# Substitutions in a nanobody directed at a WYL domain-containing protein

The target was a WYL domain-containing protein from an Acidobacteriota bacterium.

Target sequence: MVDAMELQSACDASLRFAIENKRLVCFLYNSKWRVAEPHDYGVKHGASRLLVYQVRGESSGIVRGWKLLDTAKIDQLAVLEATFRGTRGRPDQHHIHWDELFARVR

Starting nanobody, numbered sequentially along the chain: EVQLLESGGGLVQAGDSLRLSCAASGRTSSINIIGWFRQAPGKEREFVAAIGWSSGTTYYADSVKGRFTISRDNAKNTVYLQMNSLKPEDTAIYYCAALLVRFIDLQVDAGFYAYWGQGTQVTVSS

Co-folded model of the target and the binder:
Amino acid sequence: MVDAMELQSACDASLRFAIENKRLVCFLYNSKWRVAEPHDYGVKHGASRLLVYQVRGESSGIVRGWKLLDTAKIDQLAVLEATFRGTRGRPDQHHIHWDELFARVR
Amino acid sequence: EVQLLESGGGLVQAGDSLRLSCAASGRTSSINIIGWFRQAPGKEREFVAAIGWSSGTTYYADSVKGRFTISRDNAKNTVYLQMNSLKPEDTAIYYCAALLVRFIDLQVDAGFYAYWGQGTQVTVSS
């Protein structure tokens, strides 16, 4: 079994900070820029993953909604000054079972 | 990561000109837009001007249009803000910032800029 600490994302500190401070993040994922609310960060199915609510996505169409991302595929992550309100519902209504939870927005 | 360094601020008289520079380093290929913002004491940070890093497309706040010109020298990874006909109300700390995301109309919104310089003071006396 791989130690959960060994599965922390390369952007671990930035993700924890953004989640704790309810800050938006921007990043490349599958060669496209995204802006999202980071909600949960941890280990699921043997990999470091990030649950976000995407608020901006590709060029003209707004692609809003929940995405579960592989943090190894996140590139150029930056924490923005813009903030969000926090969780979008009760935590138990957005049921992602995490093998190890590193951070969760309130 | 992108690092930004402003220079060229100072104390001038109304009607004078100044040129600010914003030197970018690090992962500069990631930059979509370089923007200038300013913040006067007790006020919110406001958009001044922006330029597309690759496109060269320029954007100006109404309050500076016709007086300020933004330009770029991509060989030097540097953006310039030429400020002419300066007024006391132009007094502020001027910040350059980098927008990475490729979305419409975000160039005026400071909250979406990922990287910021330390700021350079411009003071215009009457």
């Amino acid at each position: 079994m791989v130690d959960a600490m060994e599965l922390q994302s390369a952007c671990d500190a930035s993700l924890r900070f953004a989640i704790e401070n309810k800050r938006l993040v921007c990043f490349l994922y599958n060669s496209k820029w995204r802006v999202a609310e980071p909600h949960d960060y941890g280990v699921k199915h043997g990999a470091s993953r990030l649950l976000v609510y995407q608020v901006r996505g590709e060029s003209s169409g707004i692609v809003r909604g929940w995405k579960l991302l592989d943090t190894a595929k996140i590139d150029q992550l930056a924490v923005l000054e813009a903030t969000f309100r926090g969780t979008r519902g009760r935590p138990d209504q957005h049921h992602i079972h995490w093998d190890e939870l590193f951070a969760r927005v309130r | 990561e992108v690092q930004l360094l402003e220079s060229g601020g100072g104390l001038v008289q109304a009607g004078d000109s100044l040129r600010l520079s914003c030197a970018a380093s690090g992962r500069t290929s990631s930059i979509n837009i370089i923007g200038w913002f300013r913040q006067a004491p007790g006020k919110e940070r406001e958009f001044v001007a922006a330029i597309g890093w690759s496109s060269g497309t320029t954007y100006y706040a109404d309050s500076v249009k016709g007086r300020f010109t933004i330009s770029r020298d991509n060989a030097k990874n540097t953006v310039y803000l030429q400020m002419n006909s300066l007024k006391p109300e132009d007094t502020a700390i001027y910040y350059c910032a980098a927008l990475l995301v490729r979305f419409i109309d975000l160039q005026v919104d400071a909250g979406f800029y990922a990287y910021w310089g330390q700021g350079t003071q411009v003071t215009v006396s009457s």

Binding was never measured; all structures and outcomes described here are computed predictions.

## 1. Position 112

The first design carried tyrosine in place of Phe112, a binder CDR3 residue that only grazed the target's Leu24, Val35 and Leu80. With this substitution, the binder was predicted to grip the target more tightly than the starting design did, and it became the current lead. Tyr112 packed against Leu24 and Val35, and the binder's Gly111 added a backbone hydrogen bond with target Glu81 to its existing one with Ala82. The hydroxyl may have seated the ring better on this hydrophobic patch, steadying the adjacent backbone.

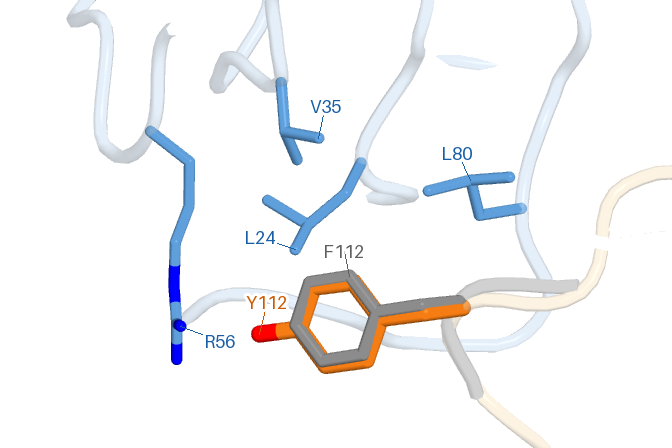
Tyrosine (orange) in place of Phe112 (gray), with target residues Leu24, Val35, Arg56 and Leu80 in blue. Throughout, dashed lines are the polar contacts of just the one model drawn; only those that persist from model to model count as bonds in the text.

## 2. Positions 101 and 112

Isoleucine in place of Val101 was combined with phenylalanine in place of Tyr112. The valine, also in CDR3, had packed against the target's Cys26, Trp33 and Val35, and the tyrosine against Leu24 and Val35. When these substitutions were introduced, the modelled complex was far weaker, and no reliable binding orientation emerged. Since the starting design had docked with Phe112, crowding by isoleucine's extra carbon seemed plausible, although this was not tested alone.

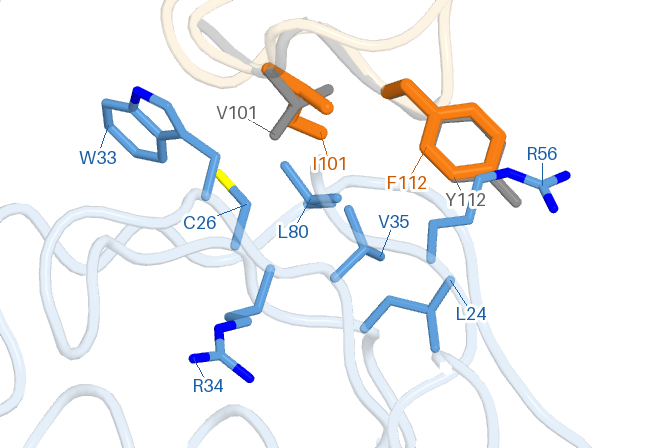
Isoleucine in place of Val101 and phenylalanine in place of Tyr112, near target Leu24, Cys26, Trp33 and Val35.

## 3. Positions 27 and 103

This design had histidine in place of Arg27 and tryptophan in place of Phe103. The CDR1 arginine had formed a salt bridge with target Asp75 and rested on Gln76, while the CDR3 phenylalanine had lain across Trp33, Val35, Arg56, Gly57 and Glu58. Under these substitutions, predicted affinity moved downward. His27 made no lasting contact, and Trp103 kept only Arg56 and Gly57. The larger ring may have fitted poorly, but its effect could not be separated from that of the lost salt bridge.

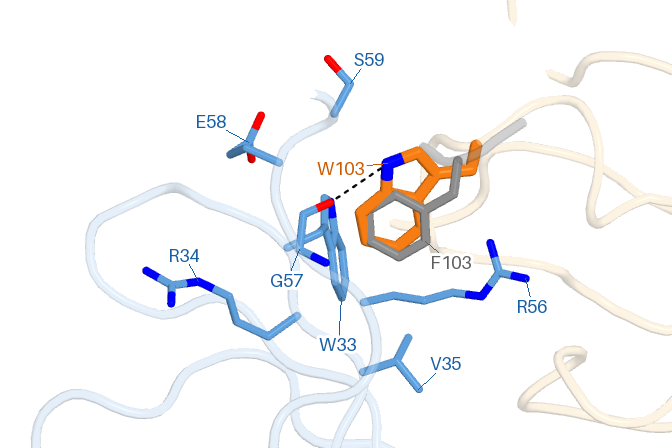
Tryptophan in place of Phe103, with target Trp33, Val35, Arg56, Gly57 and Glu58.

## 4. Positions 112 and 113

Tryptophan in place of Tyr112 was paired with phenylalanine in place of Tyr113. Tyr112 had packed on the target's Leu24 and Val35, whereas Tyr113 only brushed Leu80. The pair made for a much worse predicted binder, which could not be placed confidently on the target. Tryptophan may have been too broad for the patch, though the hydroxyl removed at 113 could also have mattered.

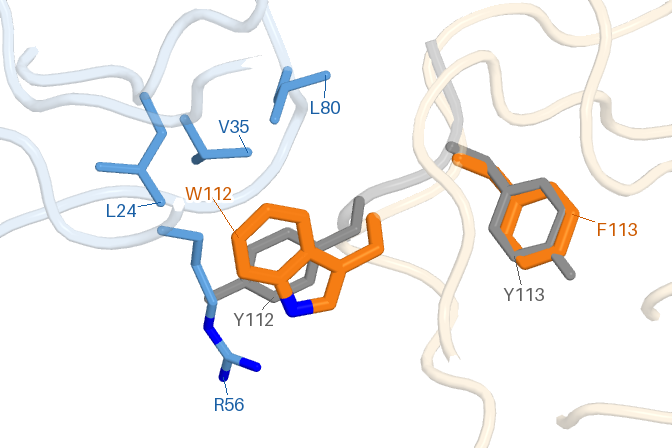
Tryptophan in place of Tyr112 and phenylalanine in place of Tyr113, laid onto the earlier design's pose near target Leu24, Val35 and Leu80.

## 5. Positions 102 and 112

Here the binder carried lysine in place of Arg102, which had leaned on target Trp33, and arginine in place of Tyr112, the partner of Leu24 and Val35. The direction of predicted binding was sharply downward, and the docking became uncertain. A flexible, charged side chain would be expected to suit those hydrophobic residues poorly, but the lysine's share of the loss was unknown.

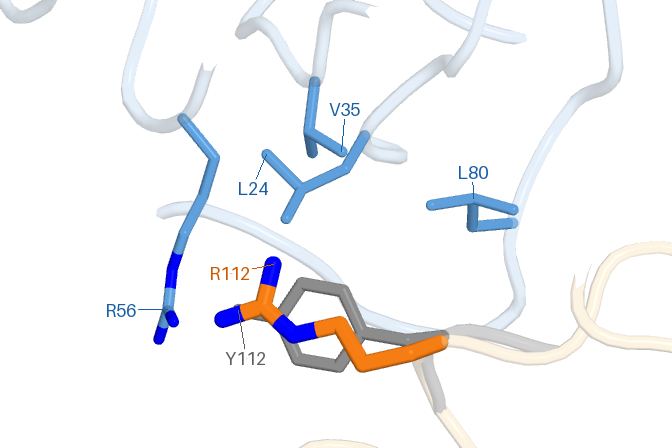
Arginine in place of Tyr112, laid onto the earlier design's pose near target Leu24, Val35, Arg56 and Leu80.

## 6. Positions 102 and 106

Lysine in place of Arg102 was next combined with glutamate in place of Leu106. The arginine had packed on the target's Trp33, and the leucine had only skimmed its Arg56. This binder was predicted to underperform the current lead. Glu106 formed a salt bridge with Arg56, but Lys102 made no stable contact, the binder's Val101 lost Cys26, and its Phe103 lost Trp33 and Glu58. The new charge pair apparently did not make up for the lost packing.

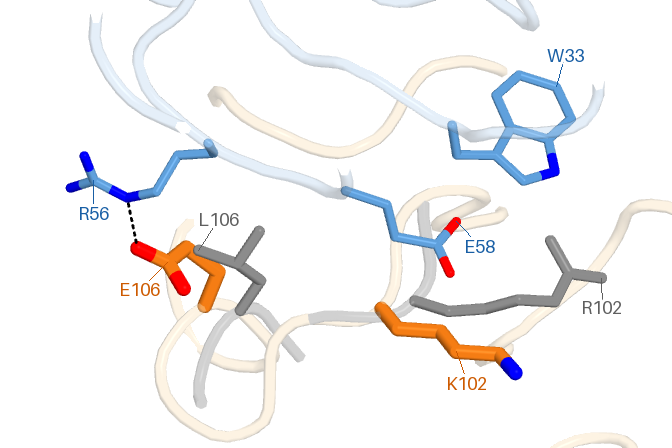
Glutamate in place of Leu106 and lysine in place of Arg102, with target Trp33, Arg56 and Glu58.

## 7. Position 101

The sole substitution was threonine in place of Val101, which had sat against the target's Cys26, Trp33 and Val35. Once it was made, the binder was expected to hold the target far more loosely than the current lead did. No dependable complex was obtained. Threonine has nearly the shape of valine but exchanges a methyl for a hydroxyl, so the result suggested that this site needed a nonpolar group as well as a suitable size.

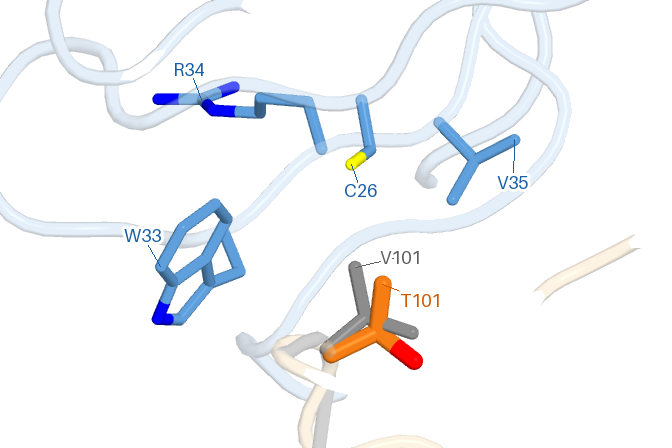
Threonine in place of Val101, laid onto the earlier design's pose near target Cys26, Trp33 and Val35.

## 8. Position 111

This design had phenylalanine in place of Gly111, whose backbone had been hydrogen-bonded to that of the target's Glu81 and Ala82. With the ring introduced, the computed complex was much weaker and lacked a well-defined orientation. Glycine permits close approach and unusual backbone angles, and a bulky side chain probably interfered with one or both.

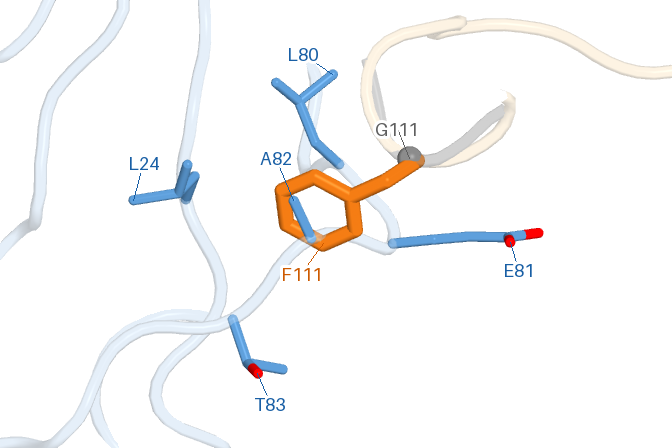
Phenylalanine in place of Gly111, laid onto the earlier design's pose near target Leu80, Glu81 and Ala82.

## 9. Positions 52 and 101

Asparagine in place of Gly52 accompanied aspartate in place of Val101. The CDR2 glycine had made no persistent target contact, while the valine had packed on Cys26, Trp33 and Val35. Predicted affinity fell steeply, leaving no trustworthy pose. Burying a charge where even threonine had been poorly tolerated was a likely cause, although an effect of Asn52 could not be excluded.

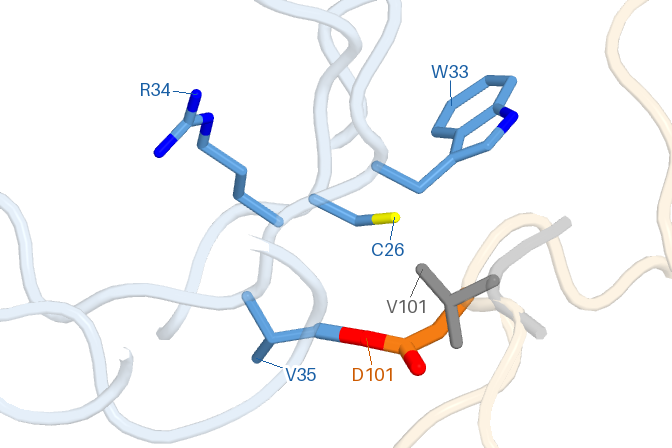
Aspartate in place of Val101, with target Cys26, Trp33, Arg34 and Val35.

## 10. Positions 100 and 103

The binder received tyrosine in place of Leu100 and tyrosine in place of Phe103. Both original residues had touched the target's Trp33, and Phe103 had also covered Val35 and Arg56 through Glu58. The substitutions made for a far poorer binder in the prediction, with no settled position on the target. Each added bulk and a hydroxyl near Trp33, and either might have disturbed the packing there.

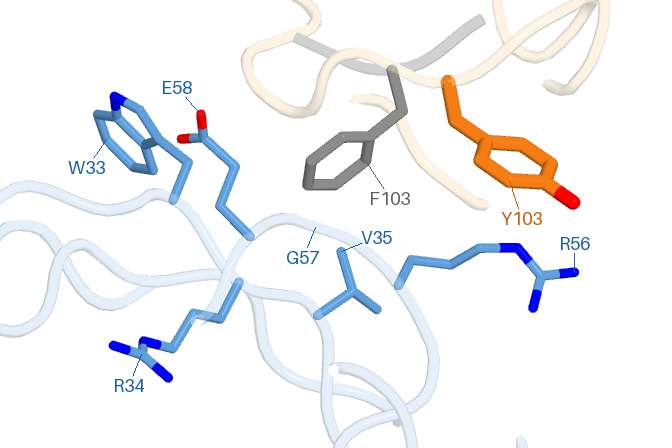
Tyrosine in place of Phe103, with target Trp33, Val35, Arg56, Gly57 and Glu58.

## 11. Positions 30 and 107

This design combined leucine in place of Ser30 with leucine in place of Gln107. The CDR1 serine had been hydrogen-bonded to target Gln76, and the CDR3 glutamine had made no regular contact. Predicted binding moved strongly upward, and this design became the current lead, retaining Tyr112.

Leu30 packed on Gln76, while Leu107 still had no steady partner. Elsewhere, the binder's Asp105 gained a salt bridge with target Arg56, Arg102 packed on Glu58, and Tyr112 reached Ala82. Binder Arg27 lost Asp75 and Gln76, and Phe103 lost Trp33. These scattered changes suggested that the loops had resettled on the target, but neither leucine could be credited individually.

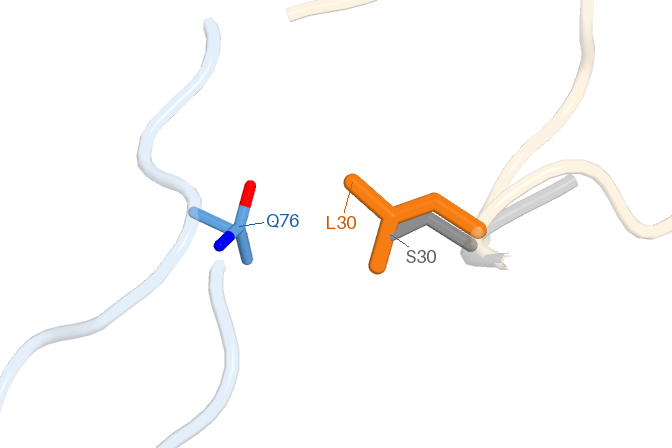
Leucine in place of Ser30, with target Gln76.

## 12. Positions 112 and 113

Leucine in place of Tyr112 was tested with phenylalanine in place of Tyr113. Tyr112 now packed on the target's Leu24, Val35 and Ala82, and Tyr113 lightly touched Leu80. The resulting binder was predicted to fall far short of the current lead, and it did not dock convincingly. Leucine may have lacked the ring's reach, so that hydrophobicity alone was insufficient. However, Phe113 was also present in design 4 and could have contributed to both losses.

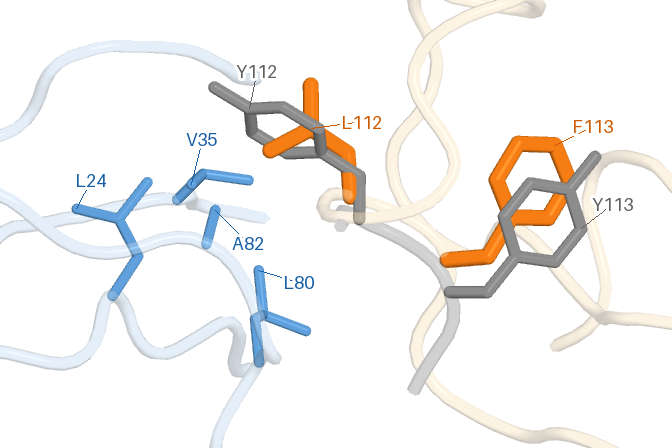
Leucine in place of Tyr112 and phenylalanine in place of Tyr113, with target Leu24, Val35, Leu80 and Ala82.

## 13. Position 101

This design carried only phenylalanine in place of Val101, the residue set against the target's Cys26, Trp33 and Val35. It was predicted to grip the target much more loosely than the current lead did. Phe101 kept the same partners, but the binder's Arg102 lost Glu58 and its Tyr112 lost Val35. The ring may have propped CDR3 away from the surface. Together with the threonine result, this pointed to a site that favored a side chain both small and nonpolar.

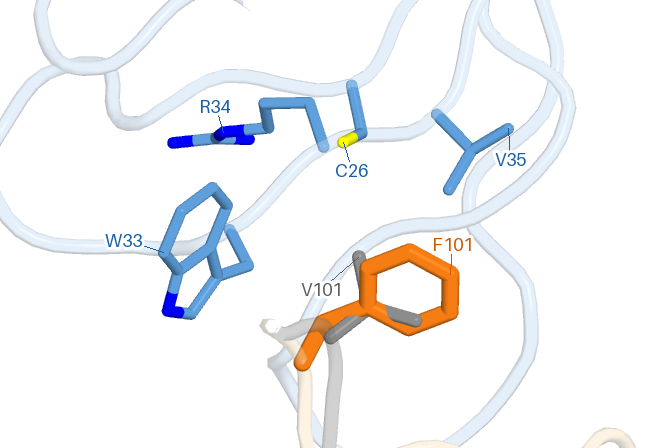
Phenylalanine in place of Val101, with target Cys26, Trp33, Arg34 and Val35.

## 14. Positions 103 and 111

Arginine in place of Phe103 was joined by tyrosine in place of Gly111. Phe103 had packed on the target's Val35, Arg56, Gly57 and Glu58, and Gly111 had paired with the backbone of Glu81 and Ala82. The modelled complex was far weaker, with an unresolved binding mode. Tyr111 probably met the same obstacle as Phe111 had, and Arg103 may also have been repelled by target Arg56.

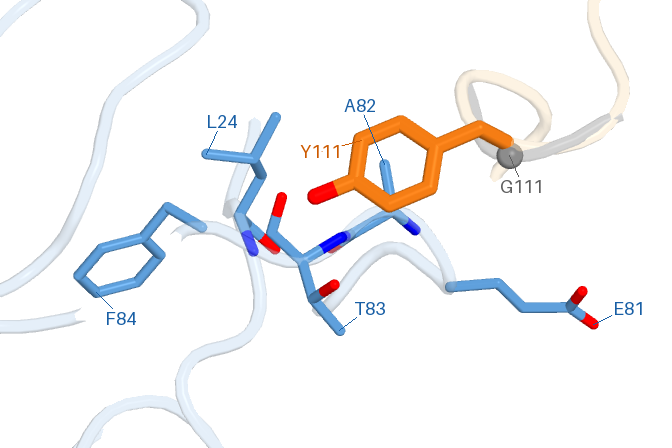
Tyrosine in place of Gly111, laid onto the earlier design's pose near target Glu81, Ala82 and Thr83.

## 15. Position 115

The single substitution was serine in place of Tyr115, a CDR3 residue in marginal contact with target Ala78. Predicted affinity moved downward. Ser115 had no consistent target contact, but so faint a lost interaction hardly explained the result. The tyrosine may also have supported the base of the loop.

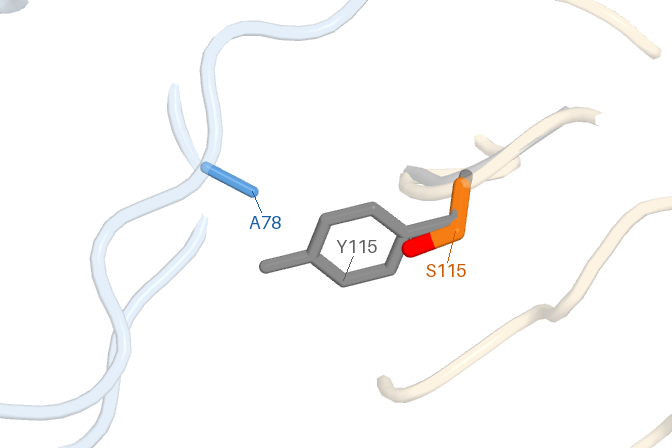
Serine in place of Tyr115, with target Ala78.

## 16. Positions 101 and 106

Threonine in place of Val101 was combined with proline in place of Leu106. The valine had packed on the target's Cys26, Trp33 and Val35, and the leucine had grazed Arg56. The pair made for a much worse predicted binder, whose placement was unreliable. Threonine alone had produced such a loss in design 7, so little could be learned about the proline.

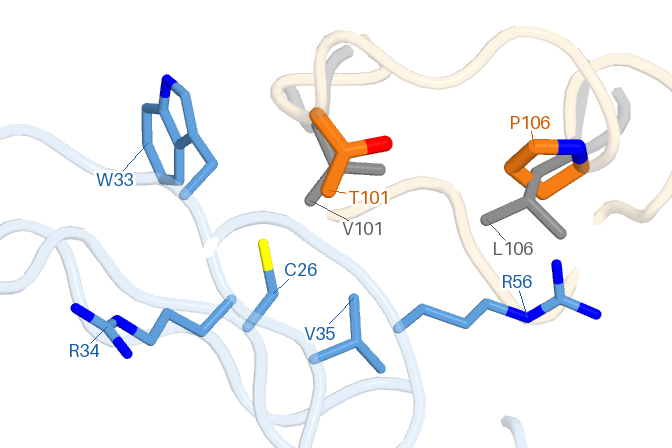
Threonine in place of Val101 and proline in place of Leu106, with target Cys26, Trp33, Val35 and Arg56.

## 17. Positions 100 and 106

This design had arginine in place of Leu100, which had packed on target Trp33, and aspartate in place of Leu106, which had lain just within reach of Arg56. The direction of computed binding was steeply downward, and no credible pose was found. An acidic residue at 106 had still allowed docking in design 6, so a long, charged side chain beside Trp33 was the likelier cause, though it was not isolated.

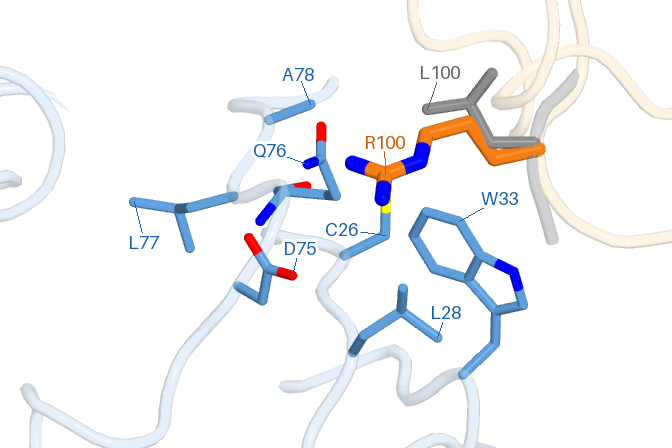
Arginine in place of Leu100, laid onto the earlier design's pose near target Cys26, Trp33, Asp75 and Gln76.

## What the predictions favored

Design 11 was the best overall, with a confidently modelled interface and far stronger predicted binding than the starting nanobody. It carried leucine in place of Ser30, leucine in place of Gln107 and tyrosine in place of Phe112.

Final sequence: EVQLLESGGGLVQAGDSLRLSCAASGRTSLINIIGWFRQAPGKEREFVAAIGWSSGTTYYADSVKGRFTISRDNAKNTVYLQMNSLKPEDTAIYYCAALLVRFIDLLVDAGYYAYWGQGTQVTVSS

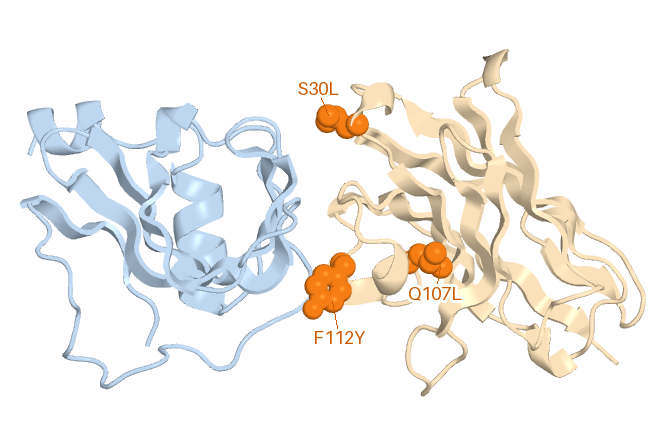
The whole final complex, with the target in pale blue, the binder in pale orange and the side chains that differ from the start as orange spheres.

The predictions favored a binder that laid closely fitted CDR3 side chains on the target's Leu24, Cys26, Trp33 and Val35. The clearest preferences, each supported by a single substitution, were for a small nonpolar valine at 101, glycine at 111 for backbone pairing with target Glu81 and Ala82, tyrosine over phenylalanine at 112, and tyrosine over serine at 115. Leu100 against target Trp33 and Phe103 across Val35 and Arg56 through Glu58 also appeared worth keeping, although they were only changed alongside other residues.

Around this core, the favored design had salt bridges from binder Asp105 to target Arg56 and from framework Arg45 to target Glu81, with Arg102 resting on target Glu58 and Leu30 on target Gln76. The leucines at 30 and 107 were supported only as a pair. The predictions argued against polarity or added bulk at 101 and against a large side chain at 111. More tentatively, they disfavored larger or charged residues at 100, 103 and 112, and a salt bridge gained at the expense of core packing.